# Mutating a helical minibinder against a ThiamineS protein

The target is a ThiamineS protein from Micrococcales, possibly a single domain of it: MAELHTRTAPGGTAGVDGRDRAPRTVTVRYFAAAEEVTGRSEEELVVAGGTIRDLRAALLARYGDAMGAVVRTGSFLVDGVVETDDAAPLAGRVDVLPPFAGG

The starting design is a 91-residue minibinder: SEEGLEEIEEKIPELLKAFKGFSKTMNKIMGEFEEDYNEVKEEYKNAEGEEKEEIKEELKEAQKRILSLLLLAFEFEDEIRKEVEELEALL

The two are predicted to dock like this:
Amino acid sequence: MAELHTRTAPGGTAGVDGRDRAPRTVTVRYFAAAEEVTGRSEEELVVAGGTIRDLRAALLARYGDAMGAVVRTGSFLVDGVVETDDAAPLAGRVDVLPPFAGG
Amino acid sequence: SEEGLEEIEEKIPELLKAFKGFSKTMNKIMGEFEEDYNEVKEEYKNAEGEEKEEIKEELKEAQKRILSLLLLAFEFEDEIRKEVEELEALL
């Protein structure tokens, strides 16, 4: 006598993992190549989700491929501290520093 | 060779622009952090009691920002050095 252990739970409703957090207003400063791409030194952005990953996506969507190189290999300073973790929360101020050589 | 000279001629303007951009960026941000650090340091020297402990945490944060930026600056300098060495090898 054998028991069958069946796992058949295909296609349950996927949870809505979208952003359910309030948007964040972030003052973003741009330096060097980032300043050239955006045509500005500073702006305020409302970023849904509130993480560096969300800011990176927002910048890419807003400025296109020219911003792609900057956000992929550049650095972000969150309230003056270098942050490398995409999941790190944003704060009131972020500085975008492109990579040095671009290439 | 002439091909090496042409590559150097193309890269020099790019490197100069990148270095000038890096210098301008670092001067601005480092100046801001140094000014903040000096202000907090003076407040710490003049504070007493419980106020001094609160300002001590602000001082640590100011120090952290400067050290973090300096480490980032060294990474950029390493990149600059590598680019220059590659071009120098073409001479």
């Amino acid at each position: 006598m054998a028991e069958l252990h069946t796992r058949t739970a295909p296609g349950g409703t996927a949870g809505v993992d979208g952003r359910d957090r309030a948007p964040r207003t972030v003052t973003v400063r741009y330096f060097a190549a980032a300043e050239e791409v955006t045509g500005r030194s500073e702006e305020e952005l409302v970023v849904a989700g509130g993480t560096i990953r969300d800011l990176r996506a927002a910048l890419l969507a807003r400025y296109g491929d020219a911003m792609g190189a900057v956000v992929r290999t550049g650095s972000f300073l969150v309230d003056g501290v270098v942050e490398t973790d995409d999941a790190a929360p944003l704060a009131g101020r972020v500085d975008v520093l492109p990579p040095f050589a671009g290439g | 060779s002439e091909e090496g000279l042409e590559e150097i001629e193309e890269k020099i303007p790019e490197l100069l622009k990148a270095f000038k951009g890096f210098s301008k960026t670092m001067n601005k941000i480092m100046g801001e952090f140094e000014e903040d650090y000096n202000e907090v340091k003076e407040e710490y020297k003049n504070a007493e009691g419980e106020e001094k402990e609160e300002i001590k945490e602000e001082l640590k944060e100011a120090q952290k920002r400067i050290l973090s930026l300096l480490l980032l600056a060294f990474e950029f300098e390493d990149e600059i050095r590598k680019e220059v060495e590659e071009l120098e090898a073409l001479l």

The site combines strand residues of the target, including Arg29, Phe31, Leu77 and Leu97, with loop residues such as Gly80, Val81, Val82 and Phe100. The binder's second helix lies against Arg29, Phe31, Leu77 and Leu97, and its third runs along Gly80 to Val82. The first and fourth helices reach the target's Phe100.

All structures and binding outcomes here come from computer prediction, with nothing measured. Each candidate mutates the baseline, the best binder so far, and is compared with it.

## Trp19, Glu28, Tyr65 and Phe72

The first candidate has tryptophan in place of Phe19, glutamate in place of Lys28, tyrosine in place of Arg65 and phenylalanine in place of Leu72. It scores far below the baseline, and no reliable binding pose emerges.

In the starting design, Phe19 grazes the target's Phe100, Lys28 lies on Phe31, Arg65 rests on Gly80, and Leu72 fits against Ser75 and Val82. Glutamate might seem a better neighbour than lysine for the target's positive Arg29, but it arrives with three bulky aromatic replacements, and their effects cannot be separated.

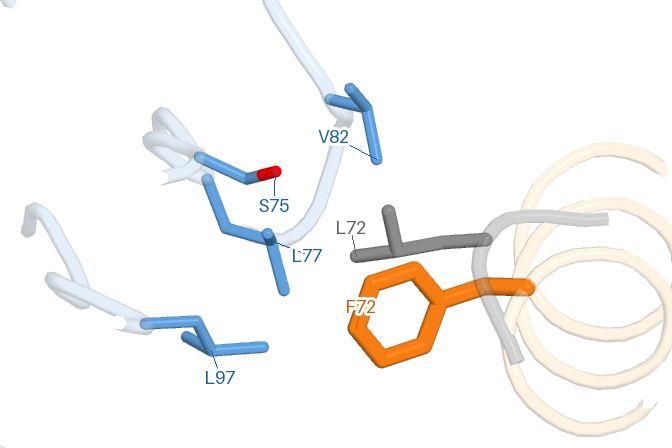
Phenylalanine in place of Leu72, overlaid on the earlier pose near target Ser75, Leu77, Val82 and Leu97, with the old side chain gray, the new one orange and the target's residues blue. Throughout, dashed lines are the polar contacts of just the one model drawn; the text counts only contacts that most of the models share.

## Leu32 and Phe69

With leucine in place of Glu32 and phenylalanine in place of Leu69, predicted affinity falls sharply, and the binder cannot be placed with confidence.

Glu32, on the second helix, forms a salt bridge with the target's Arg29, which leucine cannot do. Leu69, on the third, only brushes the target's Leu77, and a ring may fit poorly there. Either mutation could be responsible.

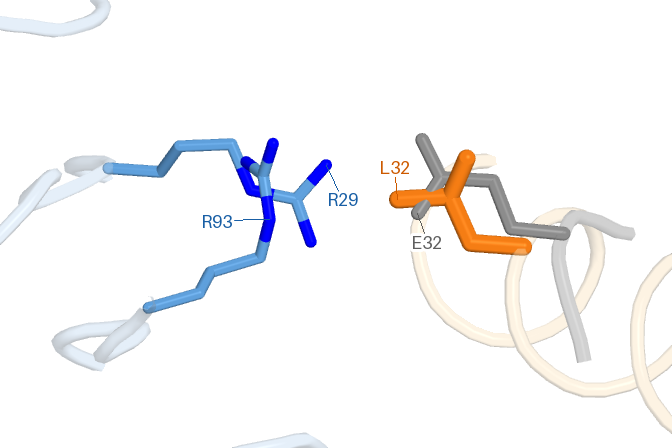
Leucine in place of Glu32, with target Arg29 and Arg93.

## Thr65

Threonine in place of Arg65 is predicted to be very harmful, leaving no dependable pose.

Arginine's long side chain lies against the target's Gly80, next to the acidic Asp79. Threonine is short and uncharged, and its branched shape is less suited to a helix. This mutation stands alone, so arginine's reach, charge or helix preference probably matters here.

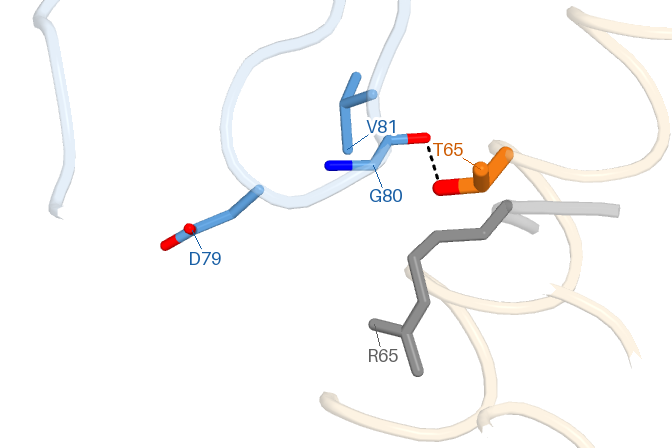
Threonine in place of Arg65, with target Asp79, Gly80 and Val81.

## Gln32

Glutamine in place of Glu32 scores far below the baseline, again without a trustworthy pose.

Glutamine keeps almost the same shape as glutamate and can still form hydrogen bonds, but it has no charge. The likeliest reading is that the interface depends on the salt bridge to the target's Arg29, and that polarity alone is not enough.

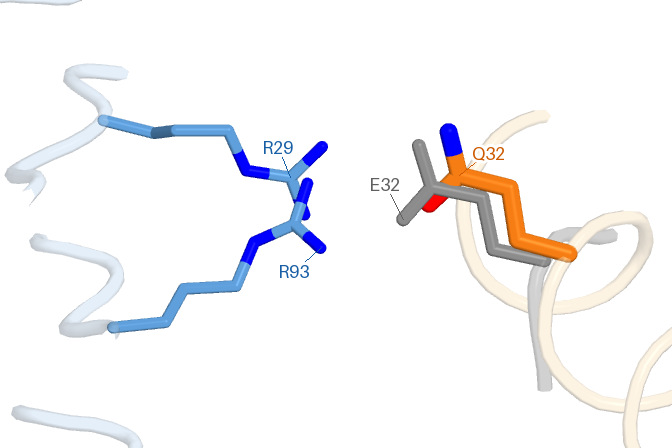
Glutamine in place of Glu32, overlaid on the earlier pose near target Arg29 and Arg93.

## Asp25

Predicted affinity falls steeply with aspartate in place of Thr25, and the complex has no well-defined arrangement.

Thr25, on the second helix, nestles against the target's hydrophobic Phe31 and Leu97. Aspartate would have to shed water to sit there, with neither residue able to balance its charge, which plausibly explains the loss.

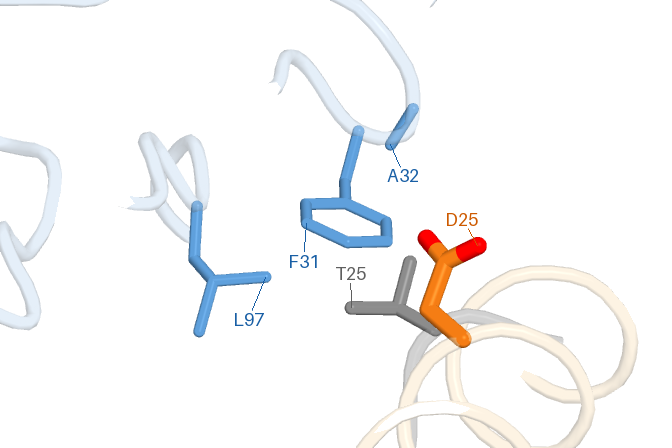
Aspartate in place of Thr25, with target Phe31, Ala32 and Leu97.

## Trp18, Trp29, Ile68 and Met80

This candidate has tryptophan in place of both Ala18 and Ile29, isoleucine in place of Ser68 and methionine in place of Ile80. Together they are predicted to be very harmful, and no convincing pose is found.

The binder's Ala18 and Ile80 contact the target's Phe100, while Ile29 fits among Phe31, Leu77 and Leu97. Ser68 hydrogen-bonds to the backbone of the target's Val82. The tryptophans may crowd the interface, and isoleucine lacks serine's hydroxyl, but no single cause can be picked out.

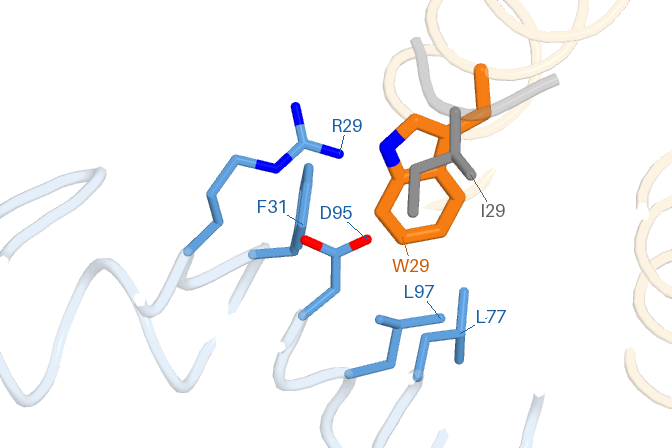
Tryptophan in place of Ile29, overlaid on the earlier pose near target Arg29, Phe31, Leu77, Asp95 and Leu97.

## Met61

With methionine in place of Glu61, predicted affinity rises, and this candidate becomes the baseline.

Glu61, on the third helix, has no lasting contact with the target, and methionine only skims Val81. Nearby, the binder's Arg65 gains a salt bridge to the target's Asp79, and Ser68 settles against Val82. Removing a negative charge one helical turn from Arg65 may free it to pair with Asp79, so the benefit could be largely indirect.

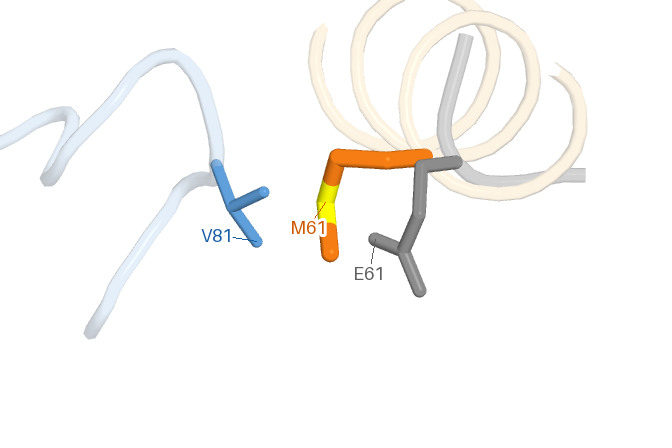
Methionine in place of Glu61, with target Val81.

## Lys75

Lysine in place of the binder's Glu75 scores above the baseline and is carried forward alongside Met61.

Neither side chain at this loop position makes steady contact with the target. Elsewhere, the binder's Thr25 gains contact with the target's Phe100, while Ala18 loses it and Ser68 loses its packing against Val82. These exchanges do not clearly explain the gain.

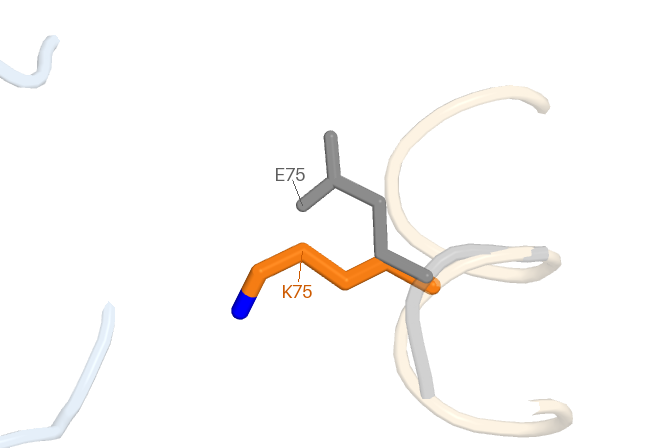
Lysine in place of Glu75, with no target residue close enough to draw.

## Tyr33

Tyrosine in place of Phe33 is predicted to be harmless but of no clear benefit, so the baseline stays.

Phenylalanine, on the second helix, lies against the target's Leu77 and Gly80. Tyrosine keeps the Gly80 contact and adds a hydrogen bond to its backbone, but gives up Leu77. The new bond and the lost packing may roughly cancel.

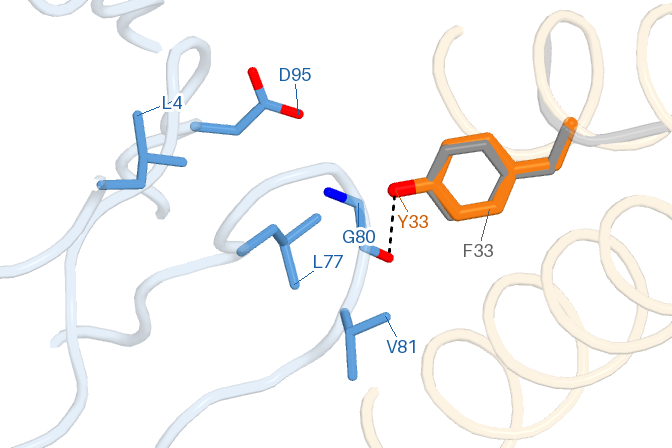
Tyrosine in place of Phe33, with target Leu4, Leu77, Gly80, Val81 and Asp95.

## Gln22 and Tyr33

Pairing glutamine in place of Phe22 with tyrosine in place of Phe33 is predicted to be helpful. Both mutations join the baseline.

Phe22, in a binder loop, contacts the target's Phe100, whereas glutamine has no steady partner. Tyr33 again bonds to the Gly80 backbone. The pose shifts, bringing the binder's Met26 onto Phe100 and Ser68 onto Val81. The binder's Lys17 loses a salt bridge to the target's Glu36, Thr25 leaves Leu97, and Lys28 leaves Phe31.

Since Tyr33 alone changes little, the gain points to Gln22, by itself or in concert with the tyrosine. Removing the ring at position 22 may let the binder settle differently around Phe100.

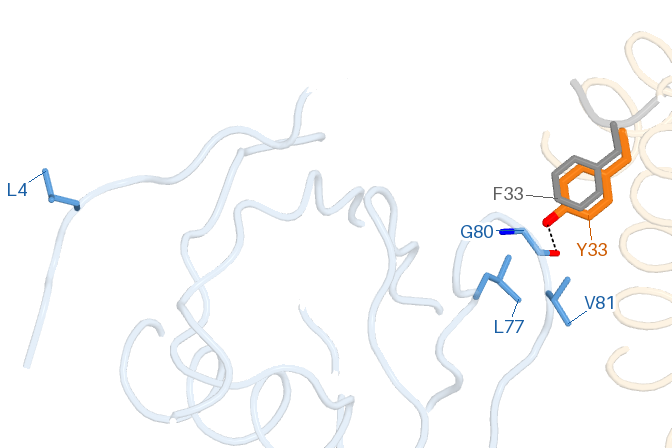
Tyrosine in place of Phe33, with target Leu4, Leu77, Gly80 and Val81.

## Arg61 and Tyr74

The candidate with arginine in place of Met61 and tyrosine in place of Phe74 scores far below the baseline.

Met61 lightly touches the target's Asp79 and Val81. Arginine makes no lasting contact, despite the nearby acid, and position 74 makes none with either ring. In the shifted pose, the binder's Leu15 and Ala18 replace Thr25 and Met26 on the target's Phe100, and Ile29 loses Leu77. That rearrangement may be the cost, though it cannot be assigned to either mutation.

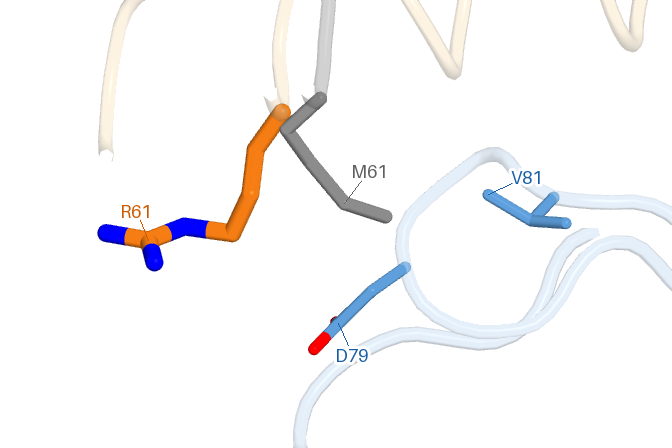
Arginine in place of Met61, with target Asp79 and Val81.

## Tyr69

Tyrosine in place of Leu69 makes predicted affinity fall a long way.

Leucine only grazes the target's Val82, while tyrosine presses against Leu77 and Phe100. The binder's Leu72 and Ala73 also reach Phe100. However, Thr25 loses that residue, and Lys64 and Ser68 both lose Val81. The ring may wedge the third helix out of position, showing how a side chain can gain contacts at its neighbours' expense.

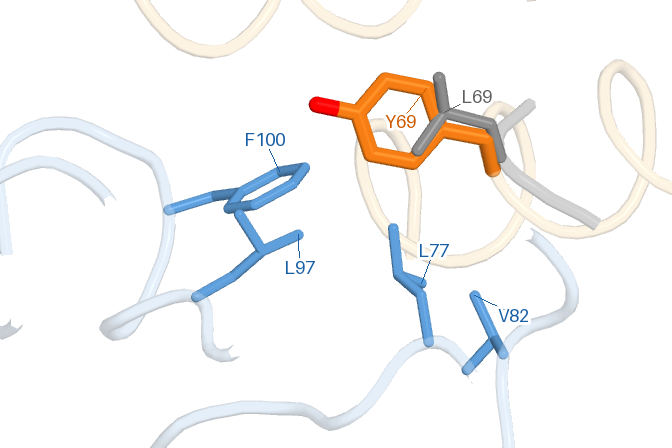
Tyrosine in place of Leu69, with target Leu77, Val82, Leu97 and Phe100.

## Ser48

Serine in place of Glu48 scores level with the baseline and is not kept. This binder loop position has no steady target contact before or after, consistent with its size and charge mattering little.

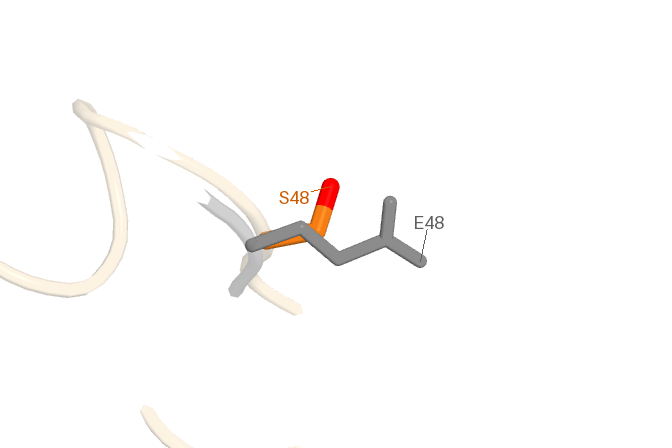
Serine in place of Glu48, with no target residue near enough to show.

## Tyr29, Phe61, Ala64 and Ala68

Here the binder has tyrosine in place of Ile29, phenylalanine in place of Met61, and alanine in place of both Lys64 and Ser68. The combination is predicted to be very harmful.

The pose moves. Tyr29 keeps the target's Phe31 and Leu97, trades Leu77 for Ala32, and bonds to the Pro98 backbone. Phe61 meets the target's Asp79 and Arg93. Both alanines leave Val81, with Ala64 moving to Gly80 and Ala68 to Leu77. The backbone hydrogen bonds from Ser68 to Val82 and from Tyr33 to Gly80 disappear. The new contacts apparently cannot replace this hold on the target's loop, although the blame cannot be divided among the mutations.

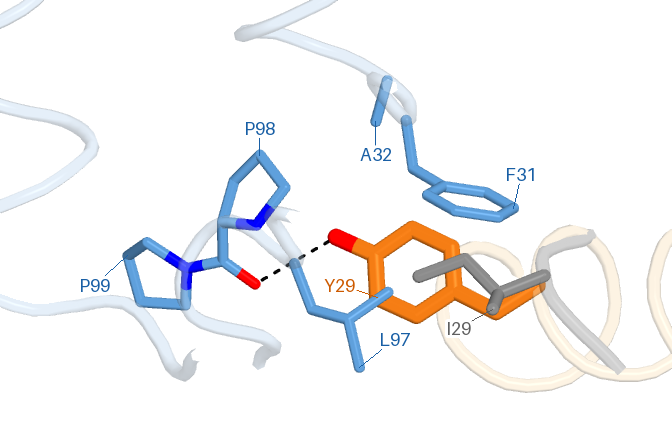
Tyrosine in place of Ile29, with the old binder overlaid on the new pose near target Phe31, Ala32, Leu97, Pro98 and Pro99.

## Arg32

With arginine in place of Glu32, the candidate scores far below the baseline.

The salt bridge to the target's Arg29 gives way to two neighbouring positive charges. In a shifted pose, arginine finds other target partners: a salt bridge with Glu35, hydrogen bonds to the Tyr30 and Ser41 backbones, and packing against Phe31. Meanwhile the binder's Thr25 loses Phe31 and Phe100, and Ile29 loses Leu77. Taken with the glutamine result, this suggests that position 32 needs a negative charge.

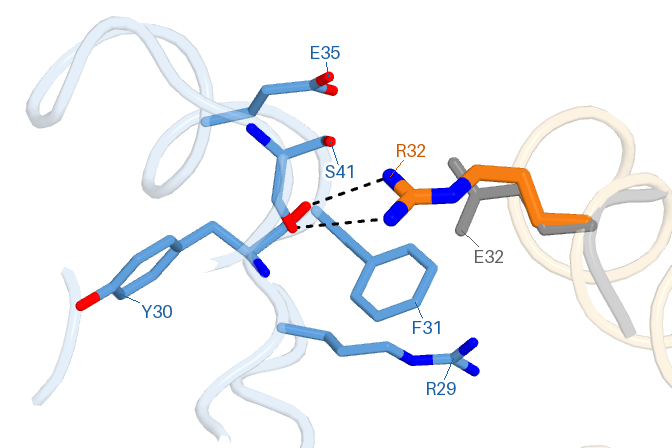
Arginine in place of Glu32, with the old binder overlaid on the new pose near target Arg29, Tyr30, Phe31, Glu35 and Ser41.

## Leu32, Ile33, Thr65 and Arg68

This candidate carries leucine in place of Glu32, isoleucine in place of Tyr33, threonine in place of Arg65 and arginine in place of Ser68. Predicted affinity falls drastically, and no credible pose remains.

In the baseline, Glu32 pairs with the target's Arg29, while Tyr33, Arg65 and Ser68 bond to the backbone of Gly80, Asp79 and Val82, respectively. Replacing all of them probably strips away the main polar anchors. Thr65 is already very damaging by itself in the starting design.

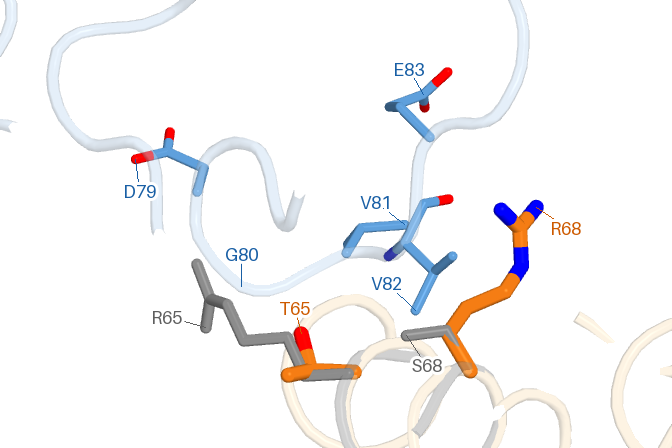
Threonine in place of Arg65 and arginine in place of Ser68, overlaid on the earlier pose near target Asp79, Gly80, Val81, Val82 and Glu83.

## Ile65 and Glu68

Isoleucine in place of Arg65, together with glutamate in place of Ser68, scores well below the baseline, another large loss.

Isoleucine cannot supply arginine's hydrogen bond to the target's Asp79 backbone and only brushes Arg29, Leu77, Gly80 and Asp95. Glu68 retains a bond to the Val82 backbone and lies against Gly80 and Val81, but the pose shifts. The binder's Thr25 leaves the target's Phe31 and Phe100, and Ile29 leaves Leu77. The result fits a need for arginine at 65, though the larger, charged residue at 68 may contribute.

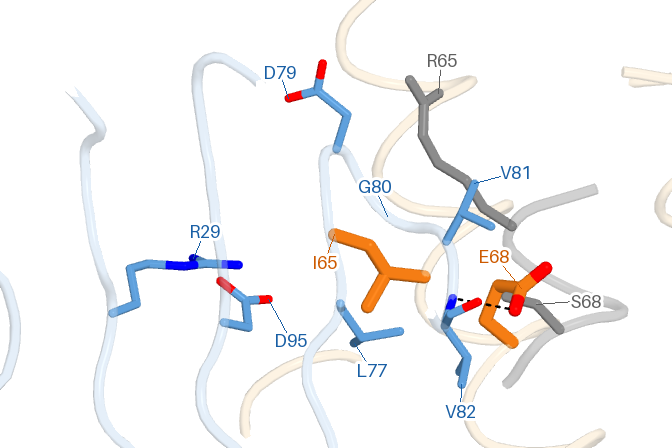
Isoleucine in place of Arg65 and glutamate in place of Ser68, with target Arg29, Leu77, Asp79, Gly80, Val81, Val82 and Asp95.

## Ile7, Arg28, Gly71 and His76

The binder now has isoleucine in place of Glu7, arginine in place of Lys28, glycine in place of Leu71 and histidine in place of Phe76. Predicted affinity rises, and all four mutations are kept.

Lys28 sits near the like-charged Arg29 of the target, whereas Arg28 lies against Phe31, a ring that suits arginine's flat end group. His76, in a loop, just reaches the target's Gly103, where phenylalanine has no steady contact. Positions 7 and 71 have no lasting target contact before or after. Arg28 offers the most visible explanation, but it is never tested alone.

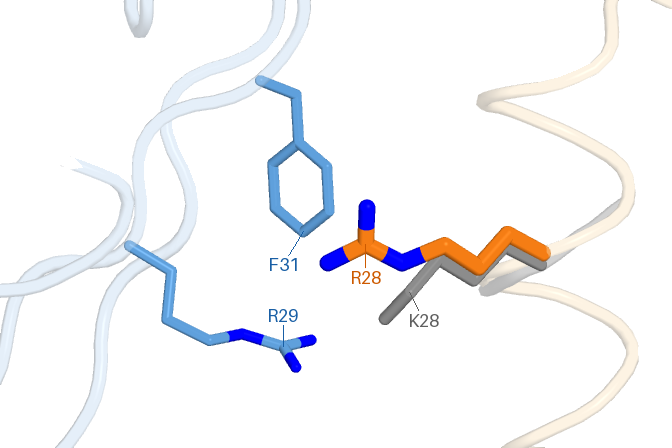
Arginine in place of Lys28, with target Arg29 and Phe31.

## The resulting design

That last candidate is the best overall, scoring far above the starting design with a confidently predicted interface. It carries Ile7, Gln22, Arg28, Tyr33, Met61, Gly71, Lys75 and His76.

Its sequence is: SEEGLEIIEEKIPELLKAFKGQSKTMNRIMGEYEEDYNEVKEEYKNAEGEEKEEIKEELKMAQKRILSLLGLAFKHEDEIRKEVEELEALL

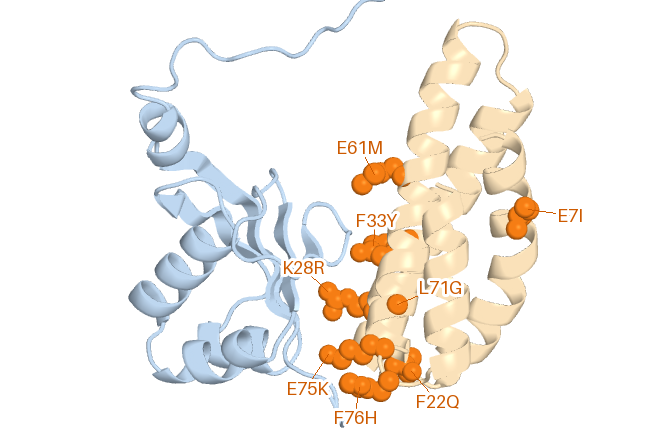
The whole final complex, with the target pale blue, the binder pale orange and the side chains that differ from the start shown as orange spheres.

## What this target wants from a binder

The predictions favor a second helix that covers the target's hydrophobic strands with moderately sized side chains. The binder's Ile29 meets Phe31, Leu77 and Leu97, Thr25 and Arg28 flank Phe31, and Met26 covers Phe100. Beside this patch, position 32 needs a negative charge, supplied here by glutamate, facing the target's Arg29.

Along the target's loop from Asp79 to Val82, the predictions favor a long, positive arginine at binder position 65 to engage Asp79 and Gly80. The small, polar Ser68 bonds to the Val82 backbone, with Lys64 on Val81 and Leu72 on Ser75 and Val82, although these three are only ever changed in combinations. Position 33 accepts phenylalanine or tyrosine, and methionine is preferred to glutamate at 61.

The predictions argue against aspartate at 25, a neutral or positive residue at 32, a short branched residue at 65 and an aromatic ring at 69. Large rings at 29 are suspect too, though seen only alongside other mutations. Extra contacts repeatedly fail to raise predicted affinity when they come at the cost of the established ones.